One arginine makes this site distinctive: a long, positively charged side chain on a helical surface otherwise crowded with acids and dotted with hydrophobic residues. It belongs to our target, the bacteriophage Gp15 protein from Anaerosporobacter.

Here was the target: MIGRLHKTLEVGGMELDIRTDYRDCLLILQVFDDAEMSIEEKYEAMLEIMYYDRELIKDEDAQEAVEKAIWFLNCGDRLEDSKKSLIRLYDWEQDEQIIFSAVNKVAGKEVRECDYVHFWTFISYFYEIGEGLFSTVMNIRSKKNKKKKLEKHEQEFFNENRSICELQKKYTVEQQGEIDFINSLYT

And here was our starting minibinder, of 66 residues: MREEVFKEVIEFLEERGIKLSEEEKEALYEAIKSSKMKNPRLAIRIYKLAYRFRNYSPETIARLLR

Here is the predicted structure of the unmutated complex.
């Protein structure tokens, strides 16, 4: 159906309502970034947040419910361009201001003031981020992770804006492995 | 239990300098009481994560906790 975004997922032969606002979906992603939750707690939190009526999902259907939620959070595989495990270069909390500044430029509005923005719409804005502060910081972080030389203007920007450029949260190998594991379940 | 979740959320907010009105506390309590979530530790963890992205209005809390 052209022009309509997914607002349900089929689980156990039932169409179940899901939370599709970008803020709820980002919360699920933040659950998987949490260092203290067990993997079992993370999956349960995903089901509780994703499905309005979590209690309708029978235990025998739980694996399907997880797979469908992951499919939705990967925007139906439209965003999957991973060839290998990649180090995460941004943090939603630390980088919030520069991310939303860039997203708002793409969207032409303050997305955080909208009552609702579908997750796939939000991710579309995020992928269309062009040149600006966010991309400059990402380029610097990428080059430093790969031990590449910064250009002169990048080095000057880094020297003047170190706190913005340096990612404070370090994702452990285990946290990166969990992200890769979730992606592999879908494929 | 639900009462423990409520107390811990209040302590979390107070540690961050946020004091709810009595009306806001009542709304929070009712949202936590009516939540279908069975694991109170999970509910607290979800709420602490949601703090980063959300206003802590009763409507926001109710939506996250059911």
């Amino acid at each position: 159906m052209i022009g309509r975004l997914h607002k349900t997922l089929e689980v156990g032969g039932m169409e179940l309502d899901i939370r599709t606002d970008y803020r709820d979906c980002l919360l699920i992603l933040q659950v998987f970034d949490d260092a203290e939750m067990s993997i079992e707690e993370k999956y349960e939190a995903m089901l509780e947040i994703m499905y309005y009526d979590r209690e309708l999902i029978k235990d025998e259907d739980a694996q399907e419910a997880v797979e469908k939620a992951i499919w939705f959070l990967n925007c139906g595989d439209r965003l999957e361009d991973s060839k290998k495990s990649l180090i995460r270069l941004y943090d939603w909390e630390q980088d919030e201001q520069i991310i939303f500044s860039a997203v708002n430029k793409v969207a032409g509005k303050e997305v955080r003031e909208c009552d609702y923005v579908h997750f796939w719409t939000f991710i579309s804005y995020f992928y269309e981020i062009g040149e600006g502060l966010f991309s400059t910081v990402m380029n610097i972080r990428s080059k430093k992770n790969k031990k590449k030389k910064l250009e002169k203007h990048e080095q000057e920007f880094f020297n003047e804006n170190r706190s913005i450029c340096e990612l404070q949260k370090k994702y452990t190998v285990e946290q990166q492995g969990e992200i890769d594991f979730i992606n592999s379940l879908y494929t | 239990m639900r009462e423990e979740v409520f107390k811990e959320v209040i302590e979390f907010l107070e540690e961050r300098g946020i004091k709810l009105s009595e009306e806001e506390k009542e709304a929070l309590y009712e949202a936590i009481k009516s939540s279908k979530m069975k694991n109170p530790r999970l509910a607290i963890r979800i709420y602490k994560l949601a703090y980063r992205f959300r206003n802590y209005s009763p409507e926001t809390i109710a939506r996250l906790l059911r």

Every structure and binding effect you will meet was predicted, and none was measured. Mutations were always in the binder, and each design was compared with the working design, the best one so far.

## Design 1

We began with E8→K in the first helix, L42→I in the third and R63→E in the fourth. The starting binder had no reliable placement, so their original partners were unknown. The predicted effect on affinity was detrimental. The variant could not be placed either, leaving no contacts to explain why.

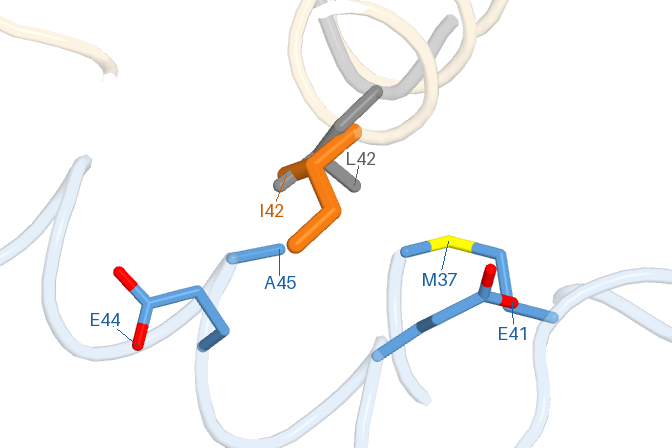
L42→I is shown with target M37, E41, E44 and A45, with the old side chain gray, the new one orange and target residues blue. Throughout, dashed lines are the polar contacts of just the one model drawn; a bond that most other predictions lack is treated as absent in the text.

## Design 2

Next came I46→L and F53→Y in the third helix, with R66→H at the tail, again without known partners. With these mutations, the complex was expected to be less stable. Its geometry remained uncertain.

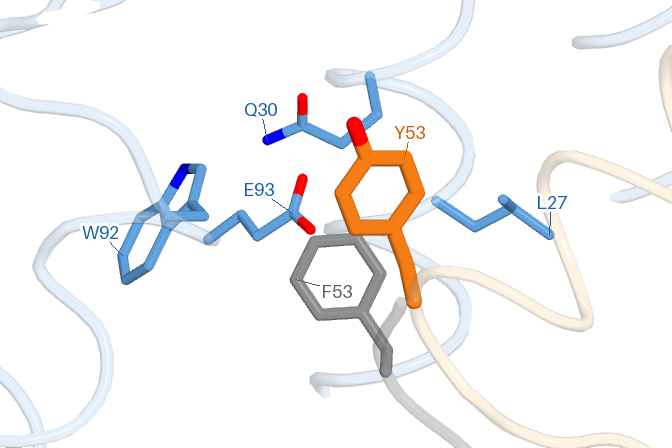
F53→Y is shown with target L27, Q30, W92 and E93.

## Design 3

K36→Y in a loop and R52→M in the third helix removed positive charges, while F53→M removed a ring. In the model, the combination seemed to hurt binding. Losing positive charge might suit an acidic surface poorly, but we had no trustworthy structure to check.

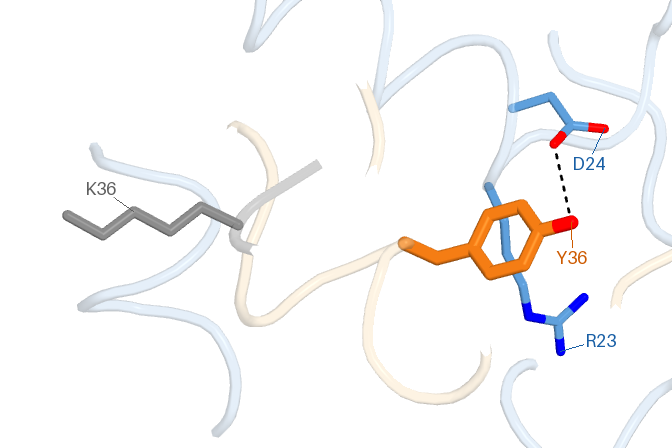
K36→Y is shown with target R23 and D24, the old binder laid onto the new pose.

## Design 4

R45→Q and L49→Y neutralized one third-helix position and enlarged another. The predicted bond with the target was weaker than in the working design. No dependable interface emerged to tell us why.

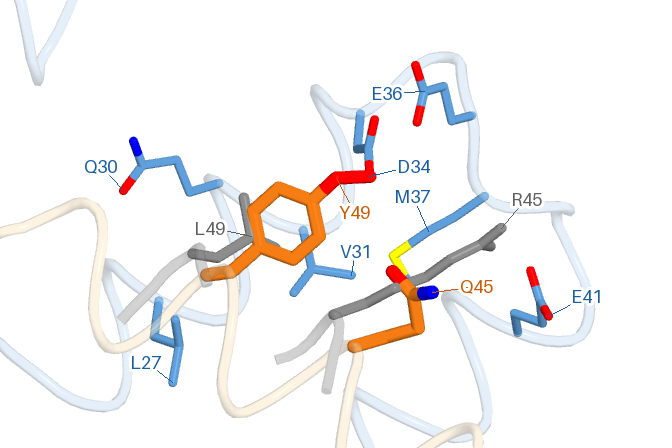
L49→Y and R45→Q are shown with target residues including Q30, V31, D34 and E41.

## Design 5

A50→E added an acid to the third helix, and L64→V shortened a tail residue. The computed effect on affinity was unfavorable. The binder still had no settled position, so we kept the starting sequence.

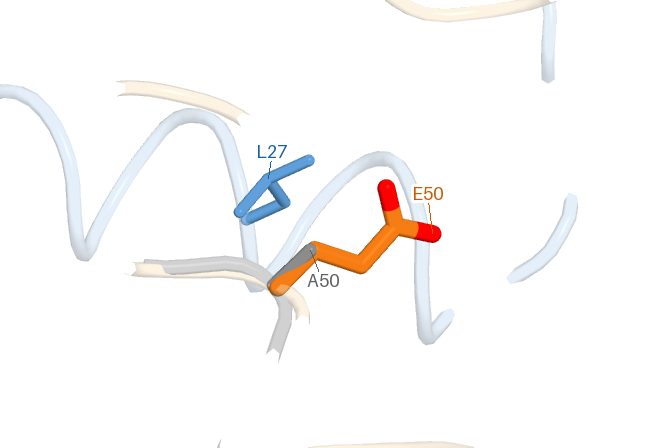
A50→E is shown with target L27.

## Design 6

F12→Y added a hydroxyl in the first helix, and R45→K exchanged one positive side chain for another in the third. Neither old residue had known partners. The complex was predicted to be far more stable, and this became the working design.

Now we could read an interface. Binder K45 lay against target M37 and E41, forming a salt bridge with the latter. Lysine suited that spot, offering a hydrocarbon stem with a charged tip. Binder Y12 made no lasting target contact, but it might have helped through the fold, so we could not divide the credit.

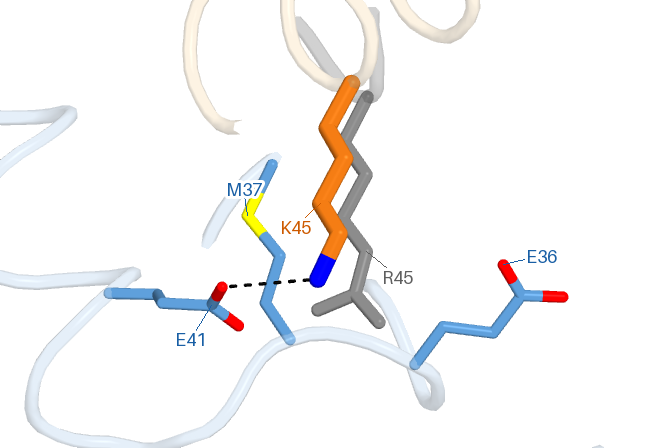
R45→K is shown with target E36, M37 and E41.

## Design 7

Here we had R54→P and L65→Y, both in loops. Binder R54 had hydrogen-bonded to the backbone of target R23, despite their like charges. L65 had rested on target R19 and I49, its backbone bonding to target R19 and D24. The pair seemed to hurt predicted binding.

P54 met target E96 instead, and Y65 only grazed the surface. The lost hydrogen bonds and packing probably outweighed both the relief from repulsion and a new salt bridge from binder K36 to target E55.

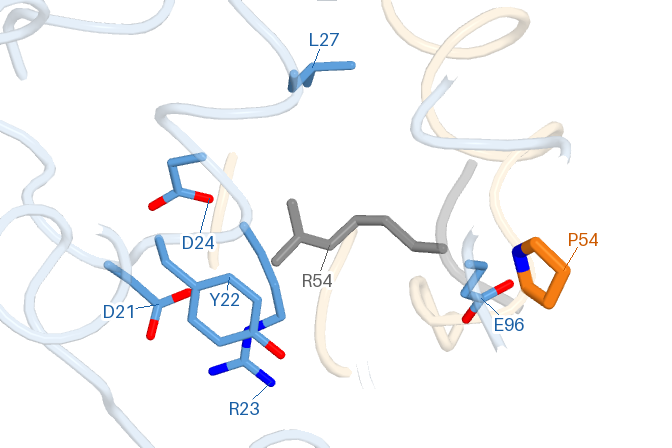
R54→P is shown with target residues including R23, D24 and E96.

## Design 8

This design combined R52→K, F53→I and R63→E. The binder's arginines had formed salt bridges with target E93 and D115, respectively, while F53 had nestled against target L26, Q30 and W92. The modelled bond was far weaker than in the working design.

The binder lost its defined placement. Putting an acid opposite target D115 was a plausible cause, as was losing the ring, but neither was tested alone.

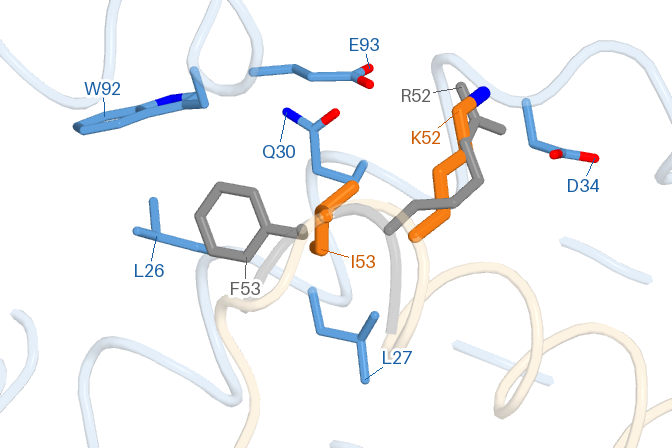
F53→I and R52→K are shown with target residues including L26, Q30, W92 and E93.

## Design 9

A50→W enlarged a residue that sat against target L27, and R66→K altered one that merely brushed target R19 and Y52. The predicted effect on affinity was strongly detrimental. No reliable complex remained, perhaps because tryptophan could not fit where alanine had.

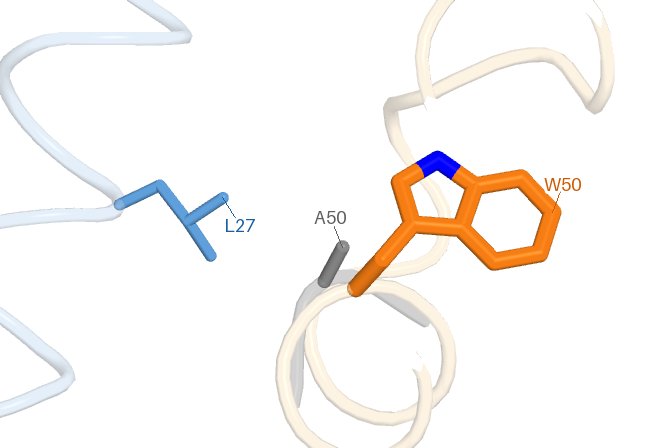
A50→W is shown with target L27.

## Design 10

Then came K38→L, I46→M and R66→Q. Binder I46 had pressed against target A45 and I49, whereas K38 had only skimmed target E48, and R66 target R19 and Y52. The complex was expected to be much less stable. Its arrangement became uncertain, possibly through losing isoleucine's branched shape or the positive charges.

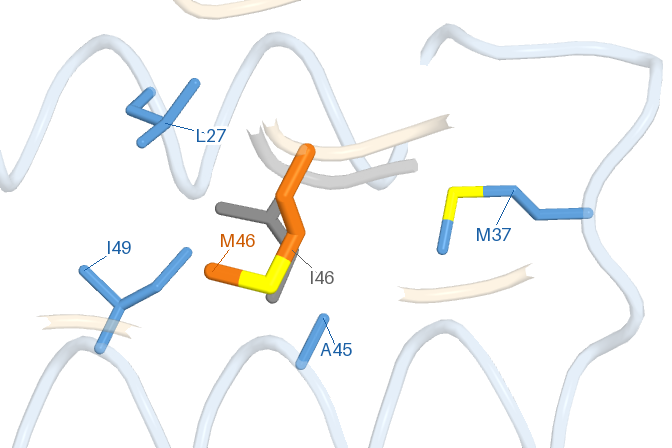
I46→M is shown with target L27, M37, A45 and I49.

## Design 11

The mutations were L49→H in the third helix, N55→L in the following loop and T60→Q in the fourth helix. Binder L49 had touched target L27, Q30 and V31, N55 had no steady partner, and T60 had just reached target R23. Together they seemed to help predicted binding, and we carried them forward.

H49 kept contact with target V31 and added a hydrogen bond to target D34, suiting a border between greasy and charged surface. L55 lay against target R23, E96, F100 and R112, and its backbone bonded to R23. Q60 also leaned on that arginine, while the unchanged binder Y56 gained hydrogen bonds to target R23 and D24. Meanwhile, binder R54 no longer crowded R23 with its like charge. This reorganization probably helped, although no mutation could claim the gain alone.

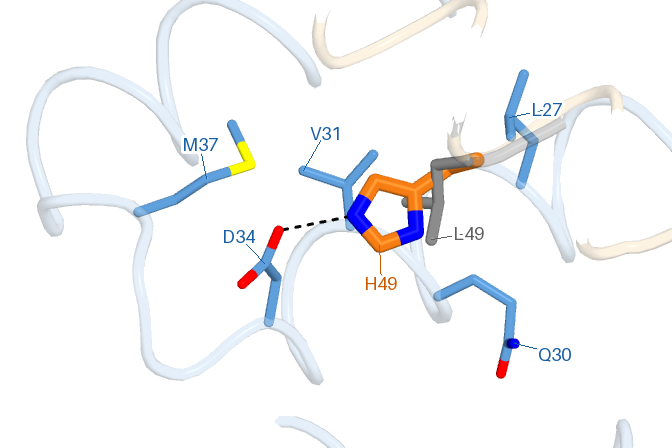
L49→H is shown with target L27, Q30, V31, D34 and M37.

## Design 12

M37→V changed a binder loop residue touching target E48, and Y51→L a third-helix residue with no consistent target contact. The predicted bond was stronger than in the working design, so we kept both.

V37 still touched target E48, and L51 still had no partner. Binder Q60 gained a hydrogen bond to the backbone of target D115, while binder L64 left target L27. These shifts did not clearly explain the gain.

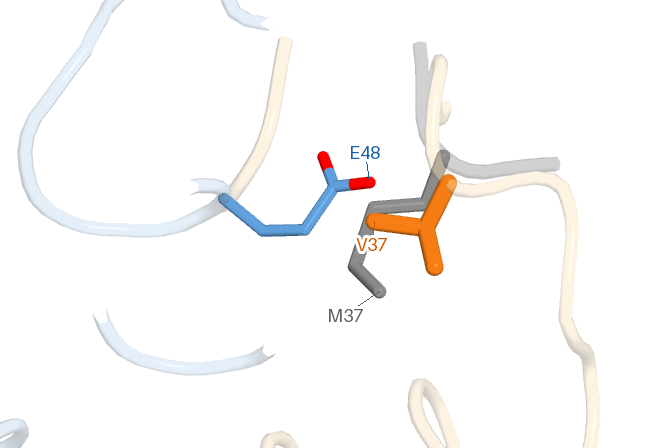
M37→V is shown with target E48.

## Design 13

L20→I and N39→D changed loop residues that had no regular contact with the target. Essentially no effect on affinity was expected. The replacements also stayed clear of the target, which probably explained it, and the working design stood.

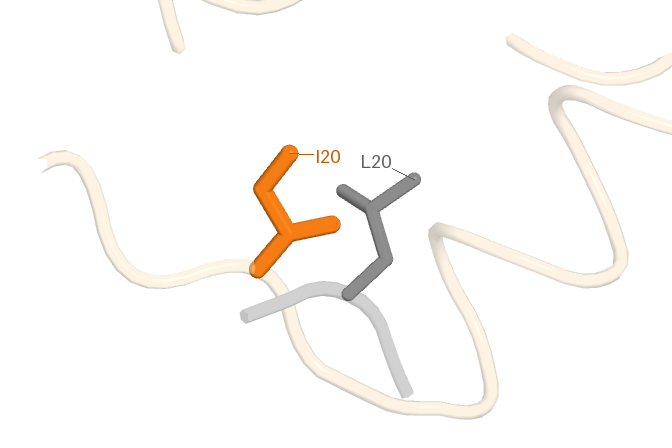
L20→I is shown, with no target residue close enough to draw.

## Design 14

We returned to I46→L, now with R66→L. Binder I46 had contacted target A45 and I49, and the backbone of R66 had bonded to target R19. The complex was predicted to be far less stable.

L46 reached only target A45, and L66 disengaged. Binder K36 also lost a salt bridge to target D53, and binder R52 approached the like charge of target K169. Small changes in shape may have shifted the whole interface.

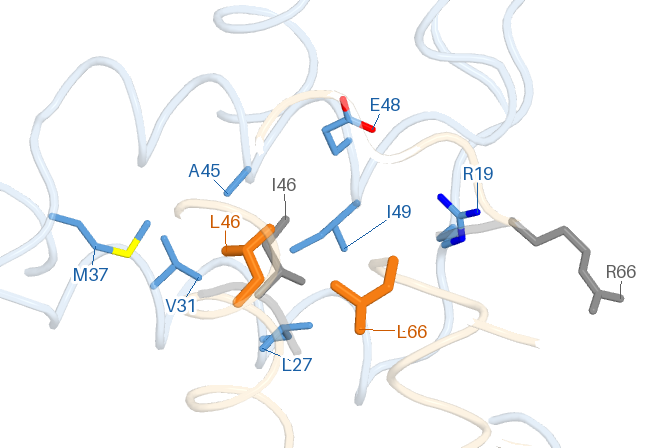
I46→L and R66→L are shown with target residues including R19, A45 and I49.

## Design 15

L42→Y, H49→R and R52→H all fell in the third helix. Binder L42 had covered target E41, E44 and A45, H49 had met target V31 and D34, and R52 had paired with target E93. The set seemed to hurt modelled binding severely.

The binder could no longer be placed with confidence. Extra bulk at 42 and 49 may have crowded the interface, and a shorter, mostly neutral histidine was unlikely to preserve the salt bridge at 52.

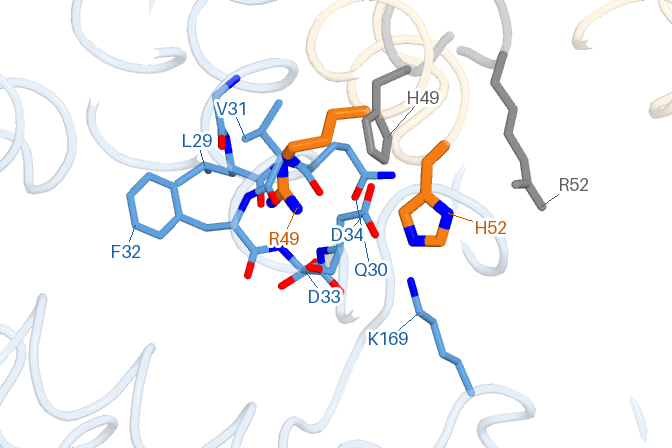
H49→R and R52→H are shown with target residues including Q30, V31, D34 and K169, the variant laid onto the earlier design's pose.

## Design 16

R52→K and F53→M altered the binder's salt bridge partner for target E93 and the ring resting on target L26 and Q30. The computed bond was weaker than in the working design.

K52 kept the salt bridge but lost the accompanying packing, while M53 kept the ring's partners and added target L27. Arginine's broad tip and phenylalanine's rigidity may have fitted better than their flexible replacements.

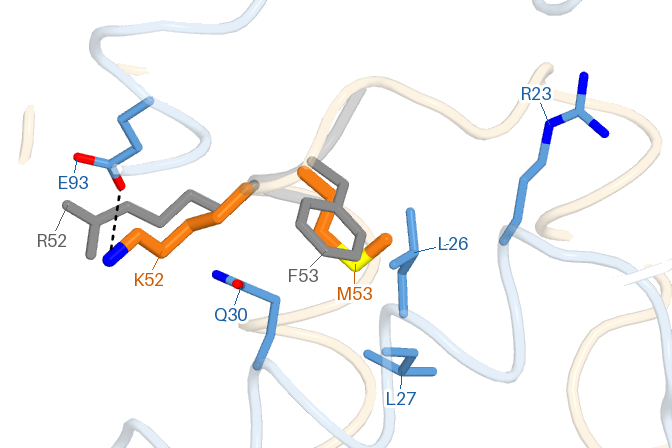
F53→M and R52→K are shown with target R23, L26, L27, Q30 and E93.

## What the target asked for

Design 12 was the best overall, carrying F12→Y, M37→V, R45→K, L49→H, Y51→L, N55→L and T60→Q. Its interface was confidently modelled, and its predicted binding far exceeded that of the start.

Its sequence was: MREEVFKEVIEYLEERGIKLSEEEKEALYEAIKSSKVKNPRLAIKIYKHALRFRLYSPEQIARLLR

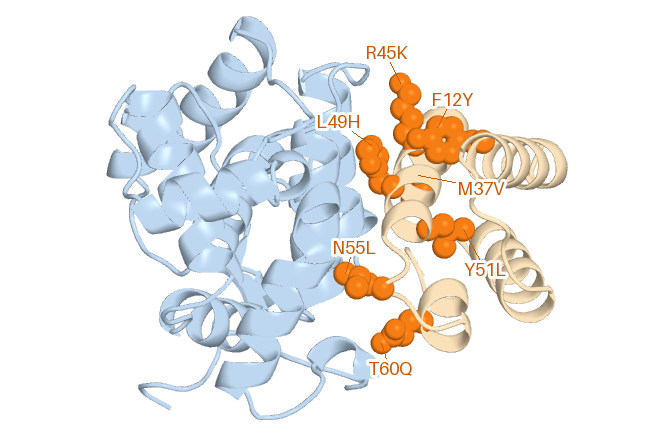
The final complex is shown with the target pale blue, the binder pale orange and the side chains that differ from the start as orange spheres.

The predictions favored a third helix that matched nonpolar side chains to the target's exposed patches: binder L42 and I46 at target A45 and I49, a small A50 at target L27, and an aromatic F53 at target L26 and Q30. Around these, they favored positive binder residues K36, K45 and R52 opposite target D53, E41 and E93, with binder H49 hydrogen-bonding to target D34. At target R23, they favored uncharged neighbors offering packing and hydrogen bonds, namely binder L55, Y56 and Q60. The binder's tail completed the interface, with L65 on target I49 and the R66 backbone at target R19.

What they disfavored was added bulk on the helix's contact face, fewer positive charges facing the acids, and even conservative swaps at binder positions 46, 52 and 53. Because these mutations always came in groups, each of those warnings remained an inference.